Researcher: The target is a WbuC-family cupin fold metalloprotein from Bacteroidales, possibly just one domain of it. Its site combines a helix near the N-terminus with the loops and strand around it.

The target sequence is MKLDKQLFDLVAKLAAESPRLRMNYDLRDSEEEDGQRMLNVLLPGTKSAIHRHTDTSEVVVCIYGSAIERFYDDEGKETEMVVMTAGSKCPGVVVEQGRYHSLEATNETGVIFEAKAHKYHPIKTEDVLDK

The starting design, a 68-residue minibinder, is MIKIKPMKLEMTVENSNQAFANQTKKLFKQFAKQLAEDTGLELISDKFYIEKLKNGDLRLILIAYYKE

The two are predicted to dock like this:
């Protein structure tokens, strides 16, 4: 299976139908696989809540277009902003365990690859600072 | 009170790319689940089927049903 424009466009079509304006695509061999490896396709207007992962760190790499990762302190104040651009000097970031962050699109479609050691589960209310 | 709300997804793909058709089925089913989480609706069922068009392309269809 190729990670190519045809796949990105398919996922982007569904992202456009989603209230959140983004759509992930699970790359694991099964849902029982512990660990996360997925694409996340972001459309202009998508923005995640400020949240953290207390169990693992996360690797995020933009493979098409661009995307923005923002980091925050415990009071919700932005401390760092990274524009991840495919093929640039900074295509990605490591989100350290327990660090508050948010993900958002630029003015174009962005495709990121996300990986972490533990499989996805819904973020607990206590690990979300705001919307 | 139970309200049944249907949702339909469809896409046309080239017939030479059967692997992409299988990926589309997986993705449509993932979307149906994500939509339930995003809206608070319960996904009751979904059905996926493939129609072969005259030009040889494949029309992929998922119909999902939700309740409040």
């Amino acid at each position: 299976m190729k990670l190519d424009k045809q796949l990105f466009d398919l996922v982007a079509k569904l992202a456009a139908e989603s209230p959140r304006l983004r759509m992930n695509y699970d790359l694991r061999d099964s849902e029982e696989e512990d660990g996360q490896r997925m694409l996340n396709v972001l459309l202009p207007g998508t923005k995640s809540a400020i949240h953290r992962h207390t169990d693992t760190s996360e690797v995020v790499v933009c493979i098409y277009g661009s995307a923005i990762e923002r980091f925050y302190d415990d009071e919700g104040k932005e401390t760092e902003m990274v524009v991840m651009t495919a093929g640039s000097k900074c295509p990605g970031v490591v989100v350290e365990q327990g660090r508050y962050h948010s993900l958002e699109a630029t003015n174009e479609t962005g495709v990121i690859f996300e990986a972490k050691a533990h499989k996805y589960h819904p973020i607990k209310t206590e690990d979300v600072l705001d919307k | 009170m139970i309200k049944i709300k249907p949702m339909k997804l469809e896409m046309t793909v080239e017939n030479s790319n059967q692997a992409f058709a299988n990926q589309t089925k997986k993705l449509f089913k993932q979307f149906a689940k994500q939509l339930a989480e995003d809206t608070g609706l319960e996904l009751i069922s979904d059905k996926f089927y493939i129609e072969k068009l005259k030009n040889g392309d494949l029309r992929l269809i998922l119909i999902a049903y939700y309740k409040e």

How do they meet?

Modeller: The structures and binding outcomes here are all computed predictions, not measurements. The binder's first helix lies across the target's L10, V11, L14 and M23, with polar contacts toward Q6, S18, R20 and E31. This design is our initial reference.

Researcher: What does L27Q+F31E+Q34K do to the binder?

Modeller: The calculation disfavors it. In the reference, binder L27 and F31 share the hydrophobic patch around target L14 and M23, while Q34 hydrogen-bonds to target S18 and the R22 backbone. The variant has no reliable pose, but putting polar groups against that patch is a plausible cost.

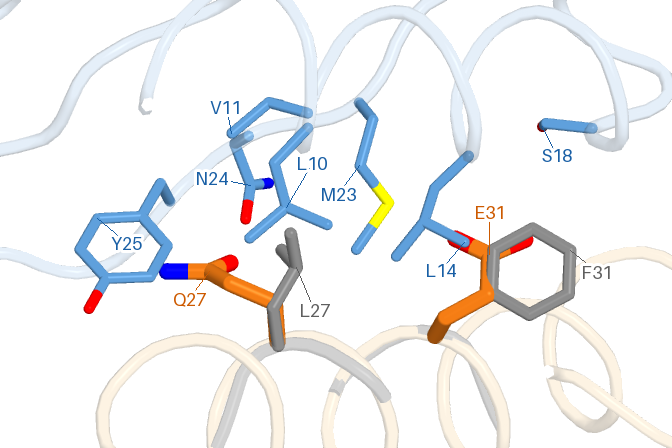
L27Q and F31E are overlaid on the earlier pose near target L10, L14 and M23, with old side chains gray, new ones orange and target residues blue. Here and below, any dashes link polar atoms that lie close in one sampled model; a bond that most other predictions lack is treated as absent in the text.

Researcher: And F31Y+D38Q?

Modeller: The predicted effect is negative, and the binder's placement becomes uncertain. Tyrosine adds a hydroxyl to a ring that sat against target L14, E17, S18 and M23. Glutamine removes the charge that binder D38 paired with target R20. Either could be responsible.

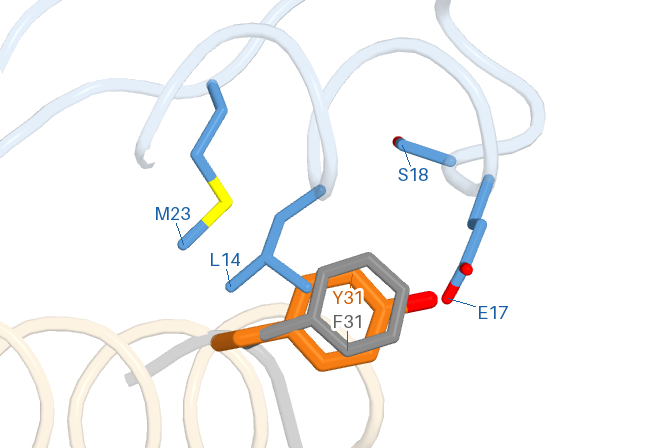
F31Y is shown with target L14, E17, S18 and M23.

Researcher: How about L9R+F20H+F31M?

Modeller: That is expected to hurt badly, and no dependable pose emerges. Binder L9, on the first strand, and F31 both rested on target L14, while F20 covered target Q6 and L10. Losing the leucine and both phenyl rings probably strips away too much nonpolar packing.

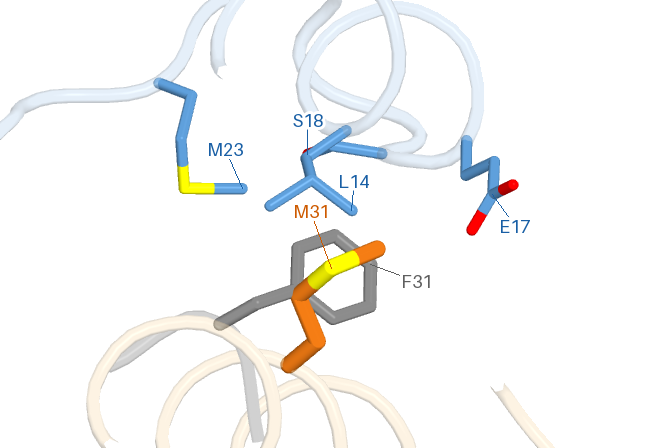
F31M appears beside target L14, E17, S18 and M23.

Researcher: What happens with N17T+L27F+Q34R?

Modeller: It is disfavored, with no clear docking. Threonine may be too short to keep the hydrogen bond from binder loop residue N17 to target Q6. Phenylalanine could crowd the leucine's space, and arginine at 34 brings positive charge near target R20.

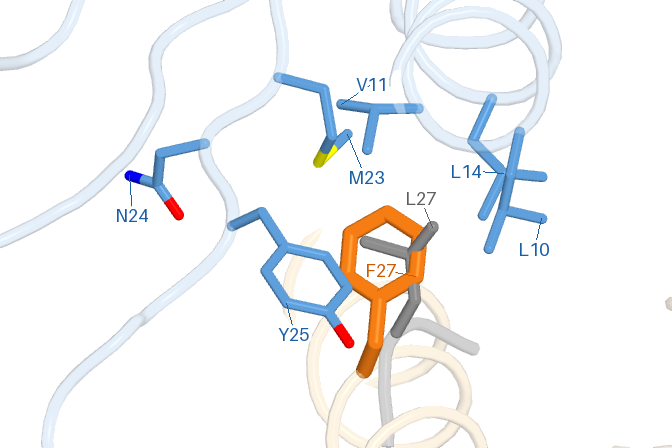
L27F is drawn among target L10, V11, L14, M23 and Y25.

Researcher: What about L27I+Q30F+F31Y?

Modeller: This variant is also expected to hurt. Phenylalanine cannot make binder Q30's hydrogen bond to target N24, and the other replacements reshape the central packing. F31Y has now appeared in two disfavored variants, but never alone, and there is no trustworthy pose to settle its role.

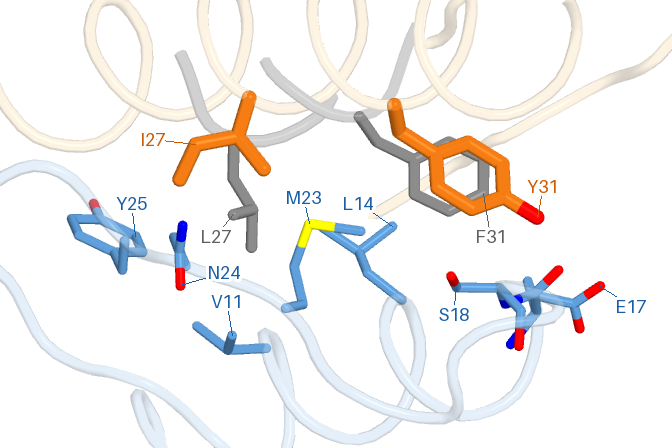
L27I and F31Y are shown near target V11, L14, M23 and Y25.

Researcher: And Q23L+Q34V?

Modeller: The effect is predicted to be negative, leaving the binding mode unresolved. Binder Q23 lay against target M1, which leucine might also manage. Valine, however, cannot supply Q34's hydrogen bonds to target S18 and R22, so I suspect that replacement more.

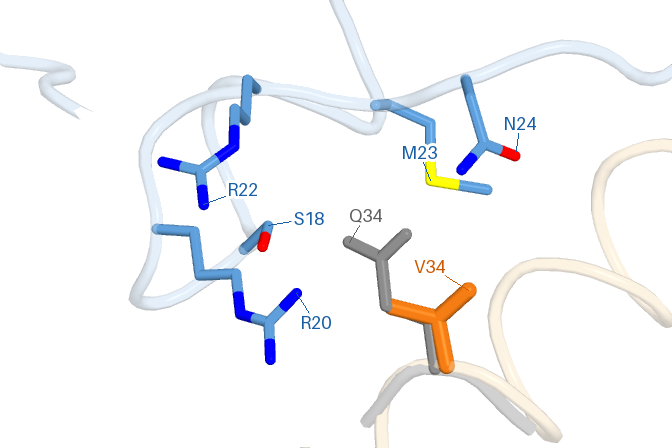
Q34V is shown with target S18, R20, R22, M23 and N24.

Researcher: What comes of F20R+F31H+K33N?

Modeller: The calculation disfavors it and cannot place it with confidence. Both phenylalanines that covered target leucines become polar, and binder K33 loses the charge it paired with target E31. Each is a reasonable suspect.

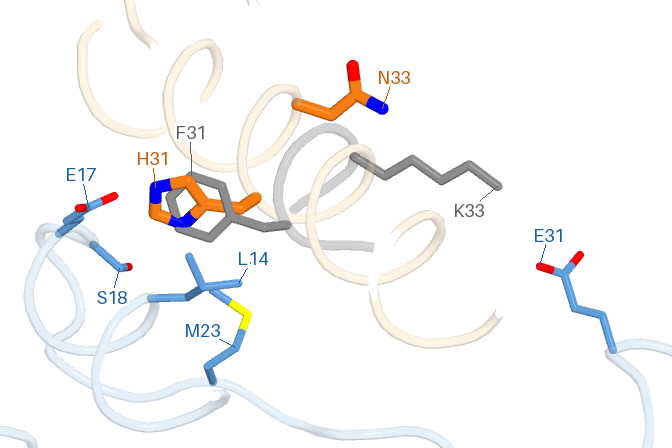
F31H and K33N appear with target L14, M23 and E31.

Researcher: How does Q23D+T39F+Y65R fare?

Modeller: It is favored and becomes the reference. Binder T39 had no lasting contact, whereas F39 lies against target P19. Aromatic rings pack well on proline, so this may extend the interface, though the replacements aren't separated. D23 keeps the contact with target M1, and position 65, on the third strand, stays off the target. Elsewhere, binder M11 takes up target L14 as L9 lets go, F28 reaches target L10, and K26 hydrogen-bonds to the target's R28 backbone.

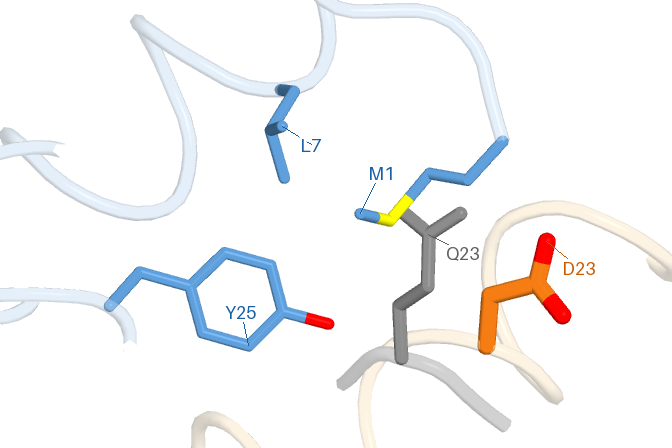
Q23D is drawn beside target M1, L7 and Y25.

Researcher: What does M11T+T24V+L27V do from there?

Modeller: Its predicted effect is positive, so it takes over as the reference. Binder V24 meets target L10 as threonine did, but with a methyl replacing the hydroxyl, which should suit a leucine partner. V27 keeps target L10, M23 and Y25 while giving up V11 and L14. T11 only grazes the target, where methionine rested on K13 and L14. Binder Q34 gains a hydrogen bond to the target's N24 backbone, and K26 trades its backbone bonds for contact with target M1. Smaller side chains may let the helix seat differently.

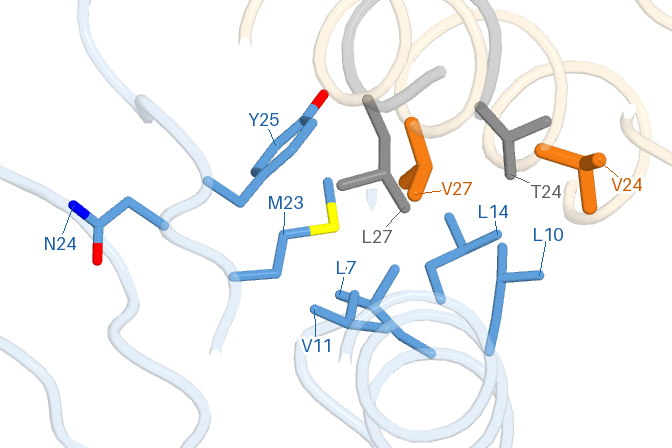
L27V and T24V are shown near target L10, V11, L14, M23 and Y25.

Researcher: And L9W+V24W?

Modeller: That is strongly disfavored, with no credible pose. Binder L9, back on target L14 in the reference, and V24, on target L10, both fit with aliphatic side chains. Tryptophan is probably too bulky for at least one of those spaces.

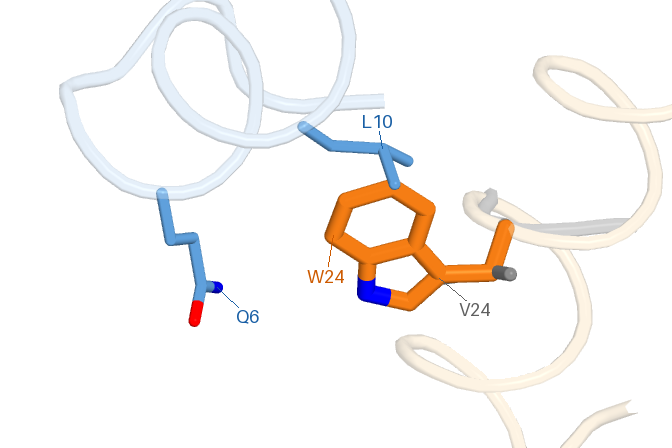
V24W is overlaid on the earlier pose beside target Q6 and L10.

Researcher: What about N17L+Q30R+L35F?

Modeller: The predicted effect is strongly negative, and the docking is uncertain. Leucine forfeits binder N17's hydrogen bond to target Q6. Arginine may disturb the fit of Q30, which now lies along target Y25 and bonds to the D26 backbone. Binder L35 only brushed target P19, and a ring there might crowd F39.

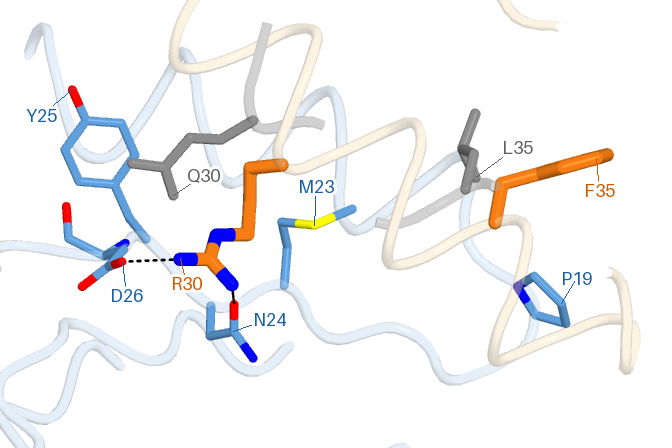
Q30R and L35F appear with target P19, Y25 and D26.

Researcher: How about D46S+I50V?

Modeller: It is expected to help, and it becomes the reference. Both positions lie on the binder's second strand, and neither holds a contact with the target before or after, so the contacts offer no direct explanation. An indirect adjustment is possible: binder V27 regains target V11, D38 adds target P19 and a hydrogen bond to S18, and F20 loses target L7.

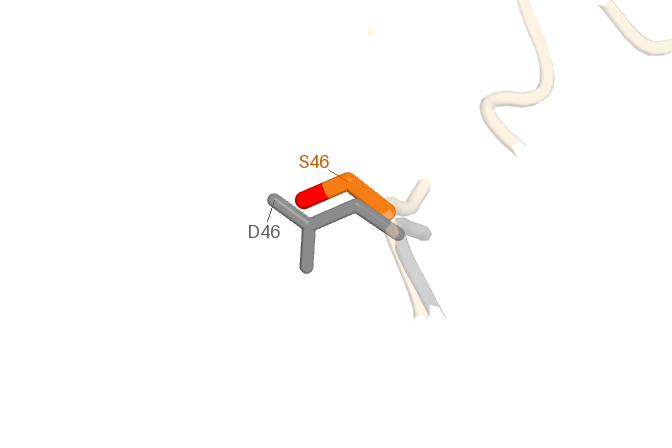
D46S is shown with no target residue close enough to draw.

Researcher: And L9N+L58F?

Modeller: The calculation disfavors this heavily and gives no firm pose. Asparagine puts an amide where binder L9 met target L14. Position 58, on the third strand, had no stable target contact, so any cost there might come through the binder's own fold.

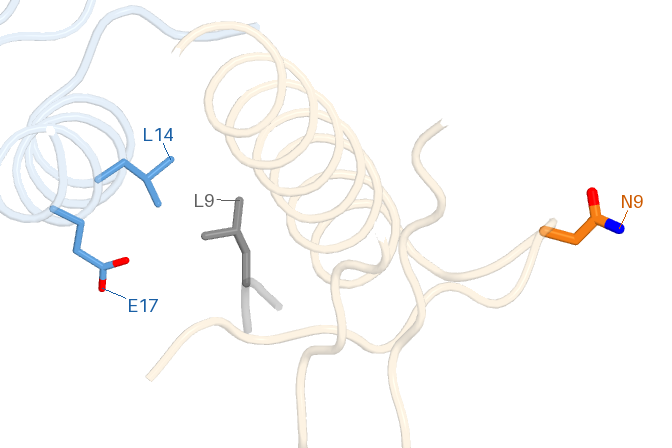
L9N is overlaid on the earlier pose near target L14 and E17.

Researcher: What does L9N+K25E+K33R give?

Modeller: A large negative predicted effect, again without a settled pose. Besides altering the contact with target L14, it reverses the charge at binder 25, which had no regular partner on the target. Arginine at 33 keeps the positive charge but might not reproduce lysine's salt bridge to target E31.

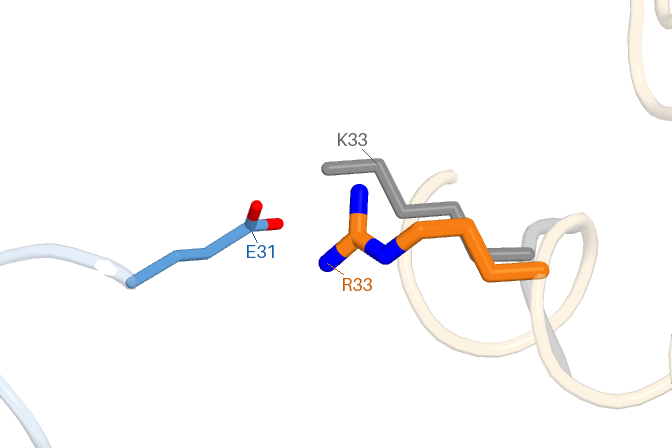
K33R is drawn with target E31.

Researcher: And P6V+L9N+K33R?

Modeller: The predicted effect is neutral, so the reference stays. Binder N9 still meets target L14 and adds a hydrogen bond to E17, while R33 loses the salt bridge. Loop position 6 stays clear of the target. Binder F28 picks up target L10, and the E10 backbone bonds to target K13. Gains may offset the loss, and evidently L9N and K33R can be tolerated together.

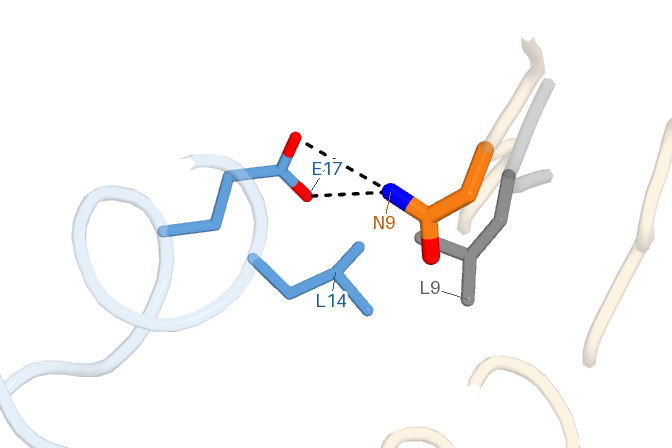
L9N appears beside target L14 and E17.

Researcher: What about L9N+K33R+Y49S?

Modeller: It is expected to hurt greatly, and no convincing pose remains. The positions facing target L14 and E31 change as before, but P6V is absent and binder Y49, a strand residue with no steady target contact, is shortened. Y49 may support the fold, or P6V may have compensated earlier. The contacts cannot tell us which.

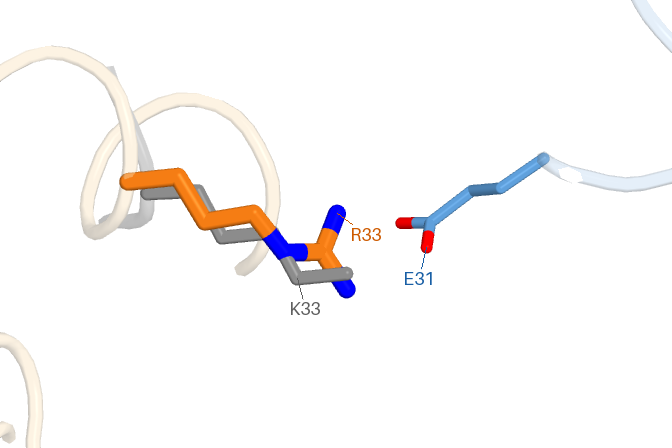
K33R is shown near target E31.

Researcher: Which design comes out best overall?

Modeller: The one carrying Q23D+T39F+Y65R, M11T+T24V+L27V and D46S+I50V. The calculation strongly favors it over the start and models its interface with confidence.

Its sequence is MIKIKPMKLETTVENSNQAFANDVKKVFKQFAKQLAEDFGLELISSKFYVEKLKNGDLRLILIARYKE

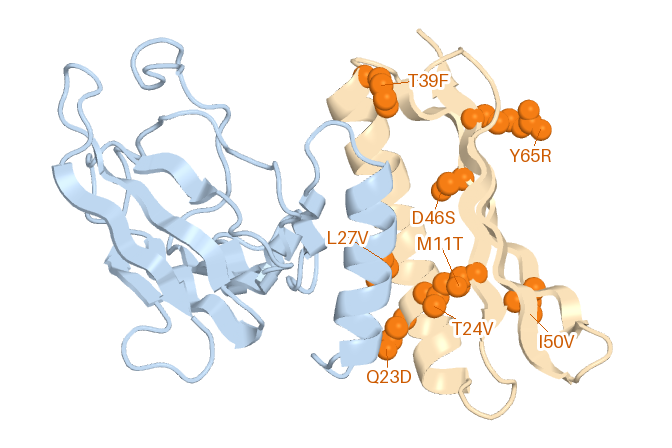
The final complex shows the target in pale blue, the binder in pale orange and side chains that differ from the start as orange spheres.

Researcher: So what does this target want from a binder?

Modeller: The predictions favor a helix with a nonpolar face over target L10, V11, L14, M23 and Y25. That means compact valines at binder 24 and 27 and phenylalanines at 20, 28 and 31, with L9 alongside and F39 on target P19. Around that face they favor polar partners: binder N17 for target Q6, Q30 and Q34 for the backbone of the target strand, D38 for target S18 and R20, and K33 for target E31, though that bridge is dispensable in one variant.

The predictions argue against polar groups in the central patch, bulky rings at binder 9, 24 or 27, and removing the surrounding hydrogen bonds. Replacements away from the interface also appear to matter. Since every variant combines replacements, these preferences remain inferences for any single position.